The starting design is a 63-residue helical minibinder set against a bacterial methylated-DNA--protein-cysteine methyltransferase, a DNA repair protein. All structures, and all gains, losses and neutral effects described here, are computed estimates rather than measurements.

Target: MDAAALDDAVRRHFAIAAAHPDGLSLGILDSPLGPLLAATDHAAVVLLEFAEPARLDRQLQRLRLHFPMAASLRDSPLLGQLKRELQQYFDGTRTRFDVPLSFPGTPFQRRVWQQLLTIPYGETRAYEDLAAELGAVSAARAVGTANGSNRLAILIPCHRVVNKNGSLGGYGGGLWRKQHLLTLESAQRSLL

Starting design: MTEEEFKKILRKLRKKFSEPEFKELMAKFGVEDFNYEKAEKAYKEGGLAYMITALIARKYLKQ

Modelled complex:
Amino acid sequence: MDAAALDDAVRRHFAIAAAHPDGLSLGILDSPLGPLLAATDHAAVVLLEFAEPARLDRQLQRLRLHFPMAASLRDSPLLGQLKRELQQYFDGTRTRFDVPLSFPGTPFQRRVWQQLLTIPYGETRAYEDLAAELGAVSAARAVGTANGSNRLAILIPCHRVVNKNGSLGGYGGGLWRKQHLLTLESAQRSLL
Amino acid sequence: MTEEEFKKILRKLRKKFSEPEFKELMAKFGVEDFNYEKAEKAYKEGGLAYMITALIARKYLKQ
């Protein structure tokens, strides 16, 4: 996906402004697993999702629901930091992210996402185990739904949650990406 | 990393691992039928081949 395609899509969903303290900065970040749509406000990363041309409009529409402000396509310090940290992650030199995150949601969604943030690099958890940690084994389906609602791919490590039997379950960026992320992290742990 | 940096690490890997050694090492981490010619394309092609090559460079080349 190129900058012109992003610009066209952003203009369909957002008012465009010069970089402004109260607006979003949006961009496409390259990765070995394909382009990532990223957005920041002045304080934090608010979106990181694998960008697919067919899904771009829906991704932007959903972003606008939570962040209904003007957008800029100019670089920002936080997008620059995110780009560097992601490059380091994919190169195998970074296992923790320093970039600040903002993930509004229901109280339950936020509890799930906070729990995901505790899963160490190179480790996995079962959906059932996360549900038990949140106080109810019977909540495993609801945990899976909240896991799938994560807007901060990689940064909130929803890819680290798998079925008890080891099968992948779901992933918004596609199961092949989930497998590759897990393989990268496992290989890094094995080599280092 | 930049493409120039990646080319530099491939030159260093070629000095450290023969073709058969590199192929076997990459296969250990799920990248089958690999070689240095394919590795030269991995920066632009991405995927597991790029990521594992970068990791191996991290492990075995002095920084």

The binder presents mainly its fourth helix. Its L48 lies against target H180 and T183, its M51 among P32, L33, F90, H180 and L184, and its L55 against G92, L184, A187, Q188 and L191. Around these, binder F29, R58 and K59 make further contacts, M1 and Y50 hydrogen-bond to target D91, and G47 pairs backbone to backbone with target P32.

## Step 1: M51I+A54L

Binder M51 occupies the largely nonpolar patch around target F90, while A54 grazes D91. The double mutation is predicted to compromise affinity severely, and no reliable complex emerges. Branched isoleucine may lack methionine's reach, or leucine may crowd D91.

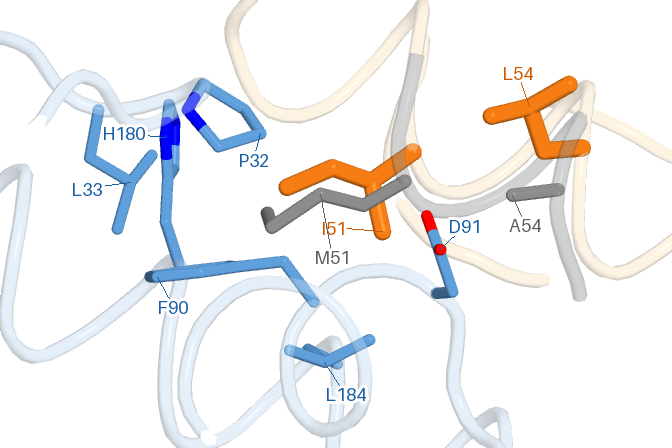
M51I+A54L near target P32, F90, D91 and L184, with old side chains gray, new ones orange and target residues blue. In every panel, a dashed line is a polar contact in that particular model; the text counts only contacts that most of the models share.

## Step 2: M1N+L55V

Binder M1 bonds through its backbone to target D91, and L55 spans G92 to L191. In the model, this binder performs about like the running best, which stays. N1 lets go and V55 keeps only A187 and Q188. Binder K59 moves its hydrogen bond from L191 to the Q188 backbone and Y60 meets L191, perhaps compensating.

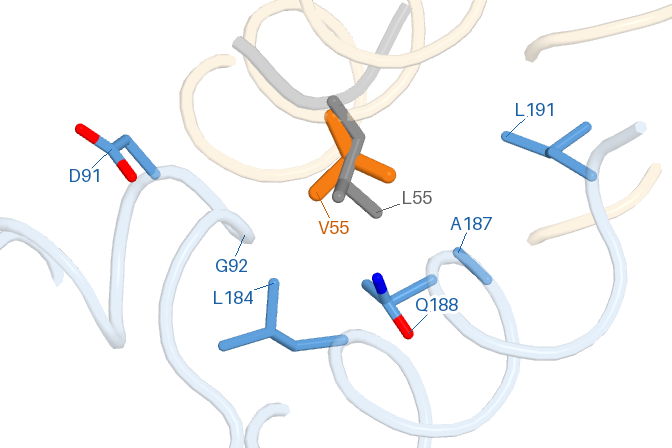
L55V beside target L184, A187, Q188 and L191.

## Step 3: E19R+L55R

Binder E19, in helix 2, lies off the interface, while L55 covers target L184 and A187. The variant is predicted to be a far weaker binder than the running best, with no dependable placement. A long, charged arginine on that nonpolar surface is the likelier cause.

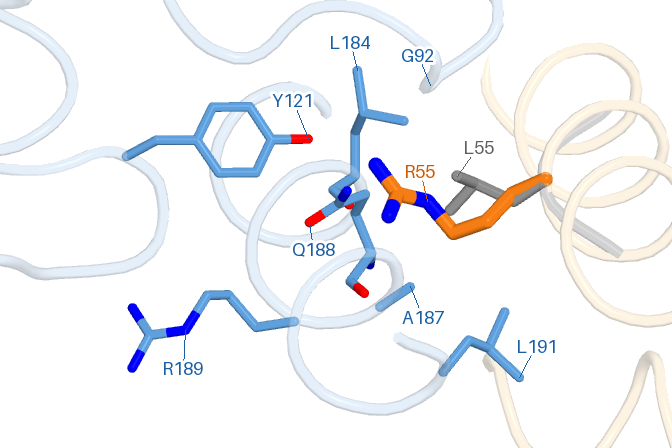
L55R, overlaid on the earlier pose, near target L184, A187 and Q188.

## Step 4: E24A+F34A

Neither binder E24, in helix 2, nor F34, in a loop, keeps contact with the target. Following these swaps, the modelled complex is more stable, and this becomes the running best. The alanines do not reach the target either, so contacts leave the gain unexplained.

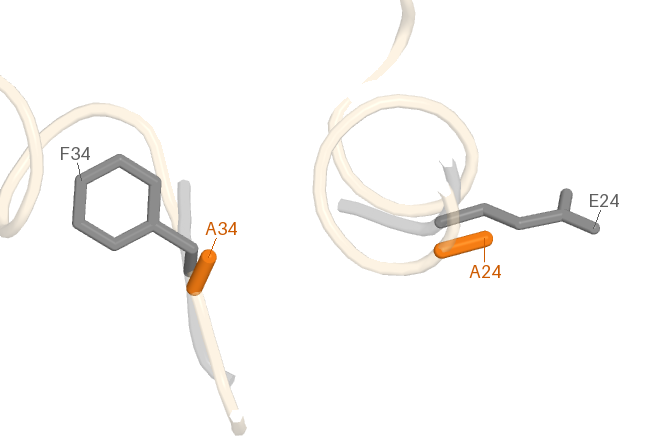
E24A+F34A, with no target residue close enough to draw.

## Step 5: Y36E+G46P

Binder Y36, in helix 3, is off the interface, and loop residue G46 brushes target P32. The mutations sharply compromise predicted affinity. P46 now rests against P32, while binder L55 loses G92. Proline may constrain the turn into helix 4, or removing the tyrosine may loosen the fold.

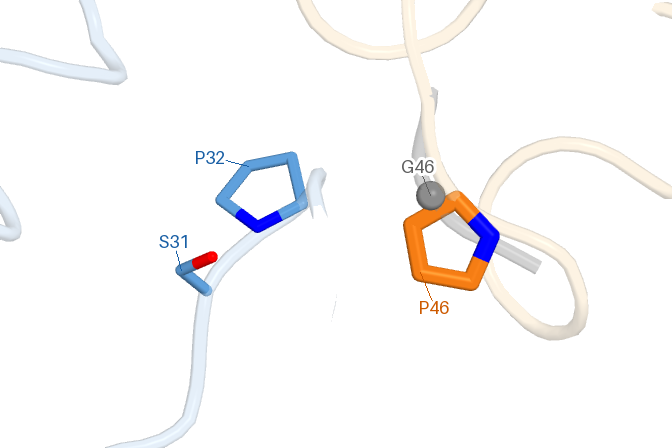
G46P beside target S31 and P32.

## Step 6: M1F+M51R+L55E

Binder M1 bonds to target D91, while M51 and L55 flank L184. The modelled binder badly underperforms the running best and finds no settled position. Two charges replace central nonpolar side chains, and stripping water from them is probably costly.

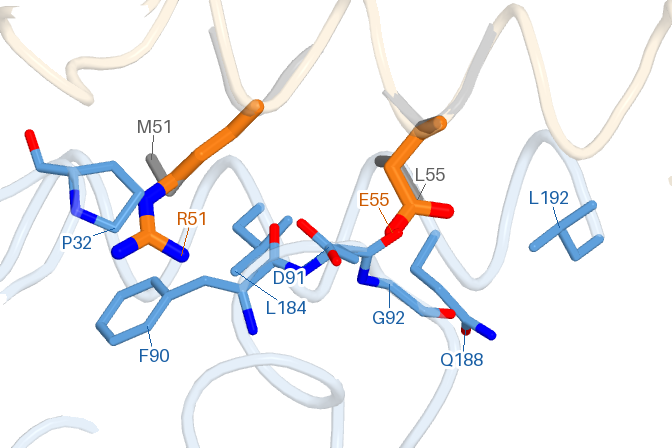
M51R+L55E, overlaid on the earlier pose, near target F90, L184 and Q188.

## Step 7: E45L+G47Q+A54K

Binder E45 skims target P32, G47 hydrogen-bonds to its backbone, and A54 skims D91. The variant is expected to bind far more weakly than the running best, and its placement is uncertain. Lysine could in principle pair with D91, but no benefit shows. Glutamine may obstruct the close backbone approach that glycine allows.

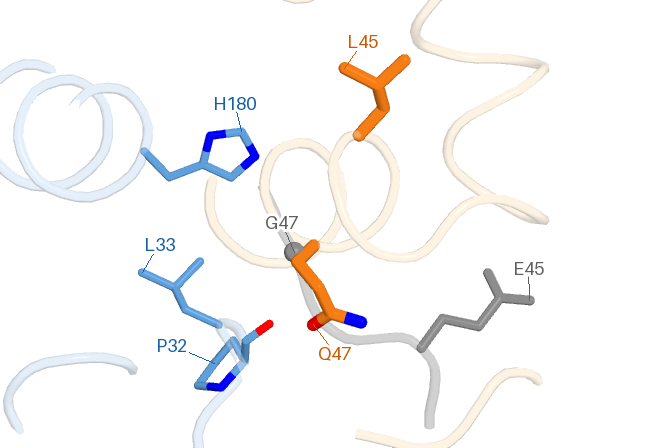
G47Q+E45L near target P32, L33 and H180.

## Step 8: E45L+L55F

Binder E45 lies at the edge of target P32, and L55 against L184, A187 and Q188. After these swaps, the computed complex is much less stable, with no trustworthy pose. Phenylalanine is nonpolar but may be too bulky here. However, E45L appears in both this setback and the previous one, and could contribute.

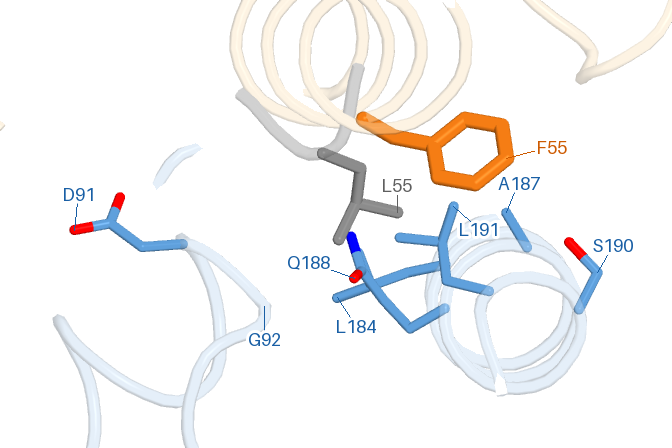
L55F near target L184, A187, Q188 and L191.

## Step 9: F29E+L48S

Binder F29 covers target A187 and L191, and L48 covers H180 and T183. The mutations greatly compromise predicted affinity, leaving the docking unresolved. Both exchange nonpolar bulk for a polar group, probably removing cover from opposite ends of the target helix's contact surface.

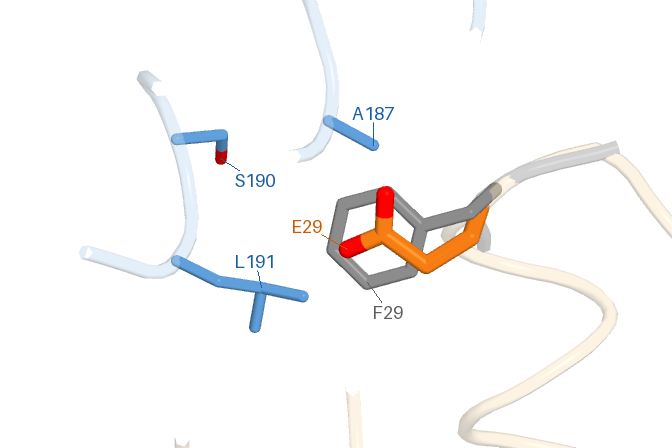
F29E, overlaid on the earlier pose, near target A187, S190 and L191.

## Step 10: N35T+K62G

Binder N35 and K62 sit in loops without lasting target contact. This binder is predicted to outperform the running best and replaces it. T35 and G62 also stay clear of the target, so any effect is presumably indirect.

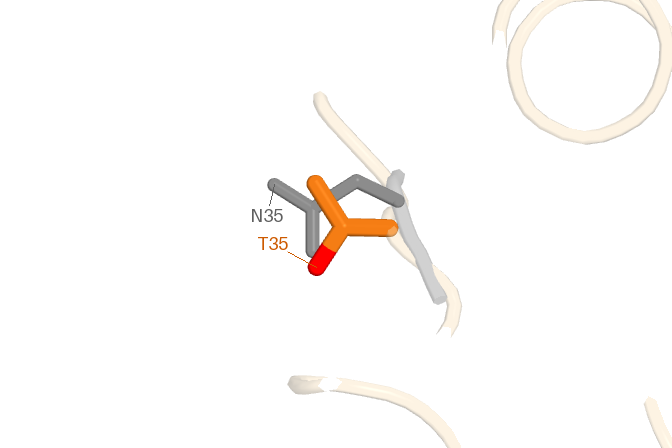
N35T, with no target residue close enough to draw.

## Step 11: L48V+L55S

Binder L48 meets target H180 and T183, and L55 meets L184, A187 and Q188. The variant is a far weaker binder by prediction, without a credible pose. Both side chains shrink, and serine is polar, so the loss plausibly reflects less buried nonpolar surface.

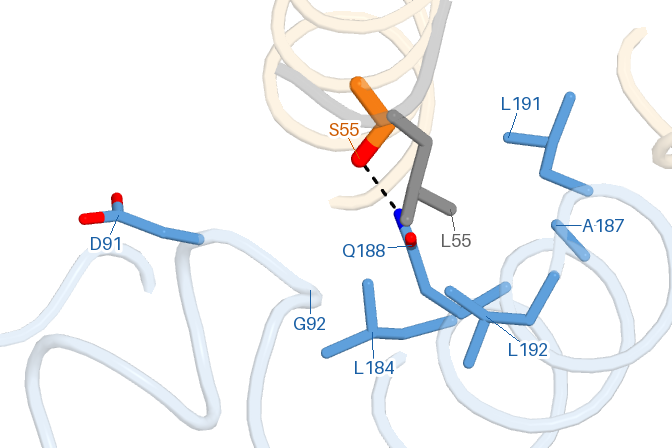
L55S near target L184, A187 and Q188.

## Step 12: P20E+A54V

Binder P20, in helix 2, is off the interface, and A54 only grazes target D91. Following the swaps, the modelled complex is about equally stable, and the running best stays. V54 makes fuller contact with D91, but binder M1 loses its bond there and L55 loses G92, which may cancel the benefit.

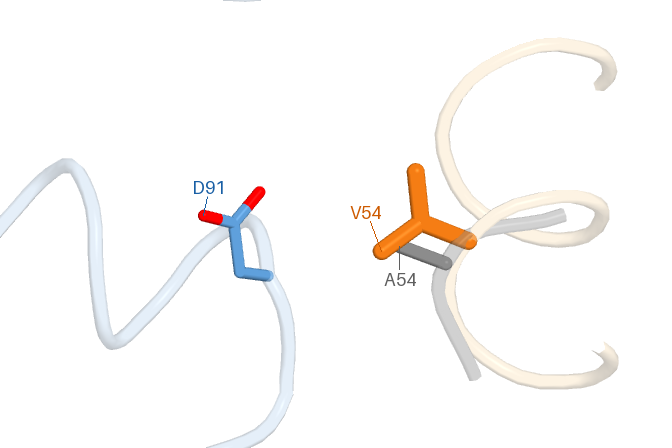
A54V beside target D91.

## Step 13: E32K+A54V

Binder loop residue E32 makes no lasting contact, and A54 again starts at the edge of target D91. The mutations roughly spare predicted affinity and are not kept. V54 settles against D91 and binder F29 gains S190, while M1 and Y50 lose their D91 bonds and L55 loses G92. This looks like another even trade.

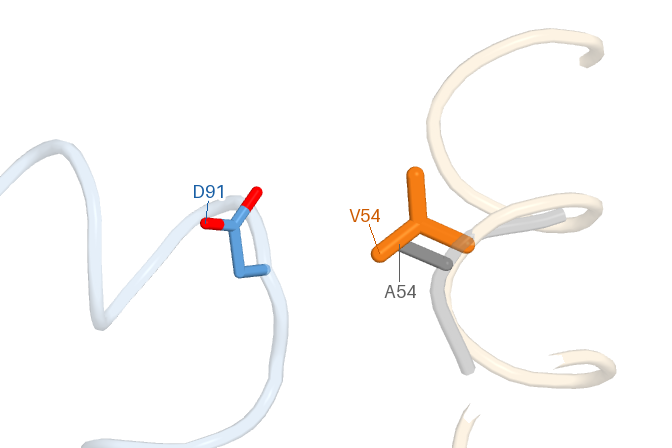
A54V next to target D91.

## Step 14: I9A+L25K

Binder I9 and L25, in helices 1 and 2, do not engage the target. The modelled binder performs much like the running best, which is retained. The new residues stay off the interface, and binder F29 picks up S190, apparently too little to matter.

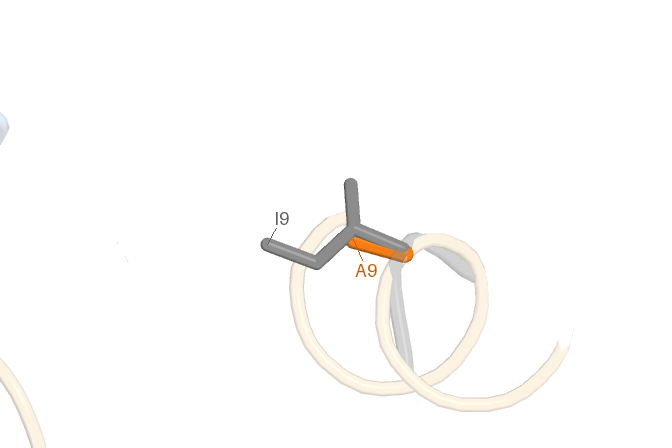
I9A, with no target residue close enough to draw.

## Step 15: I52L+A54M

In helix 4, binder I52 brushes target A187 and A54 brushes D91. The variant is predicted to bind far more weakly than the running best. Both contacts remain glancing, F29 gains S190, and M1 loses its D91 bond. Similar shifts accompanied neutral outcomes earlier, so contacts do not explain this drop.

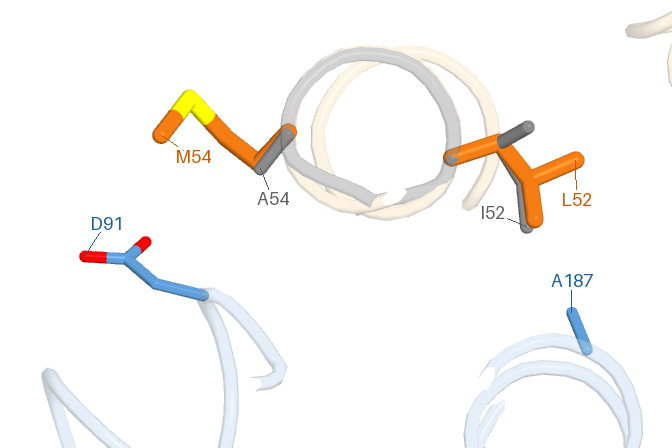
A54M+I52L near target D91 and A187.

## Step 16: I9A+L25K+A54V

Binder I9 and L25 are off the interface, and A54 skims target D91. With all three swaps, the computed complex is more stable and becomes the running best. V54 lies against D91, binder R58 gains a salt bridge to it, and F29 reaches S190, though L55 loses G92. Unlike in the earlier A54V variants, M1 keeps its bond. Fuller engagement of D91 may explain why swaps from neutral steps help in combination.

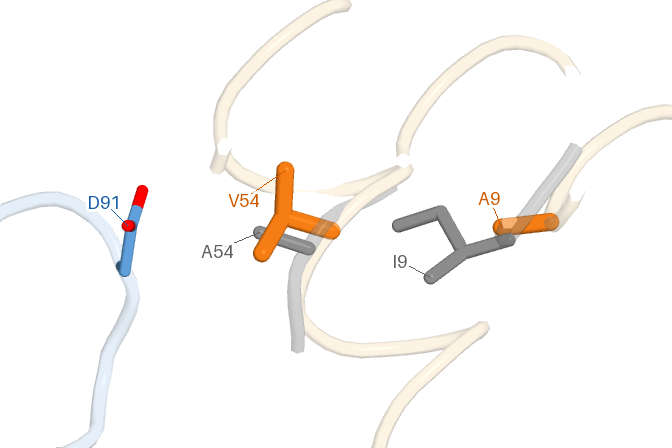
A54V+I9A, with target D91.

## Step 17: Y50H+R58F

Binder Y50 rests against target P32. R58 engages both the charge and the backbone of D91 and lies along T93 and L192. The mutations heavily compromise predicted affinity, and no convincing pose remains. Phenylalanine can make neither of arginine's polar bonds, and histidine may cover P32 less well.

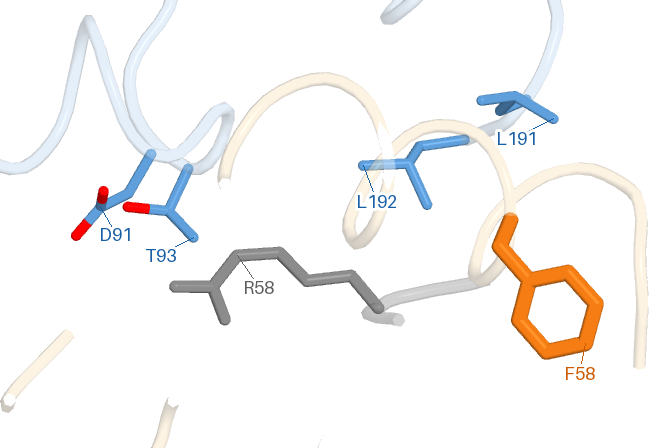
R58F, overlaid on the earlier pose, near target D91, T93 and L192.

## What this target wants

The best design comes from step 16 and carries I9A, E24A, L25K, F34A, N35T, A54V and K62G. It is predicted to bind far better than the start, with a confidently modelled interface.

Final design: MTEEEFKKALRKLRKKFSEPEFKAKMAKFGVEDATYEKAEKAYKEGGLAYMITVLIARKYLGQ

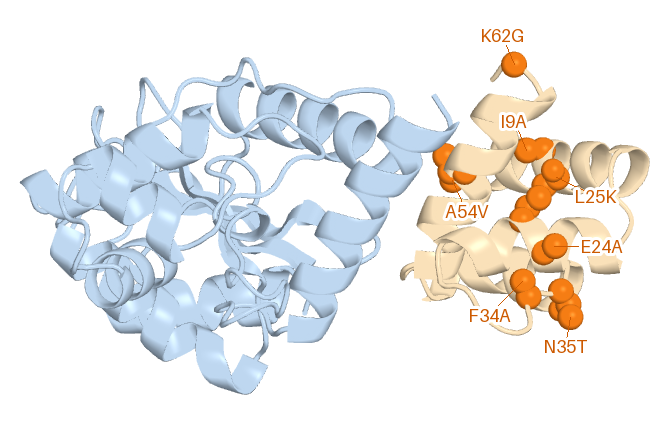
The final complex, with the target pale blue, the binder pale orange and changed side chains as orange spheres.

The predictions favor a nonpolar core on the binder: L48 against target H180 and T183, flexible M51 against P32, L33, F90 and L184, medium-sized L55 against L184, A187 and Q188, and F29 over A187 and L191. Valine is tolerated at 55, at least alongside M1N.

At the rim, they favor keeping binder G47 and Y50 by target P32, and surrounding target D91 with the M1 backbone, a compact V54 and a positively charged R58. Swaps away from the interface are also worth exploring, since every gain includes some.

They disfavor charged or polar residues in the core, an aromatic ring at 55, side chains longer than valine at 54, and replacing the glycines at 46 and 47. Because every step combines swaps, these warnings are inferences rather than isolated effects.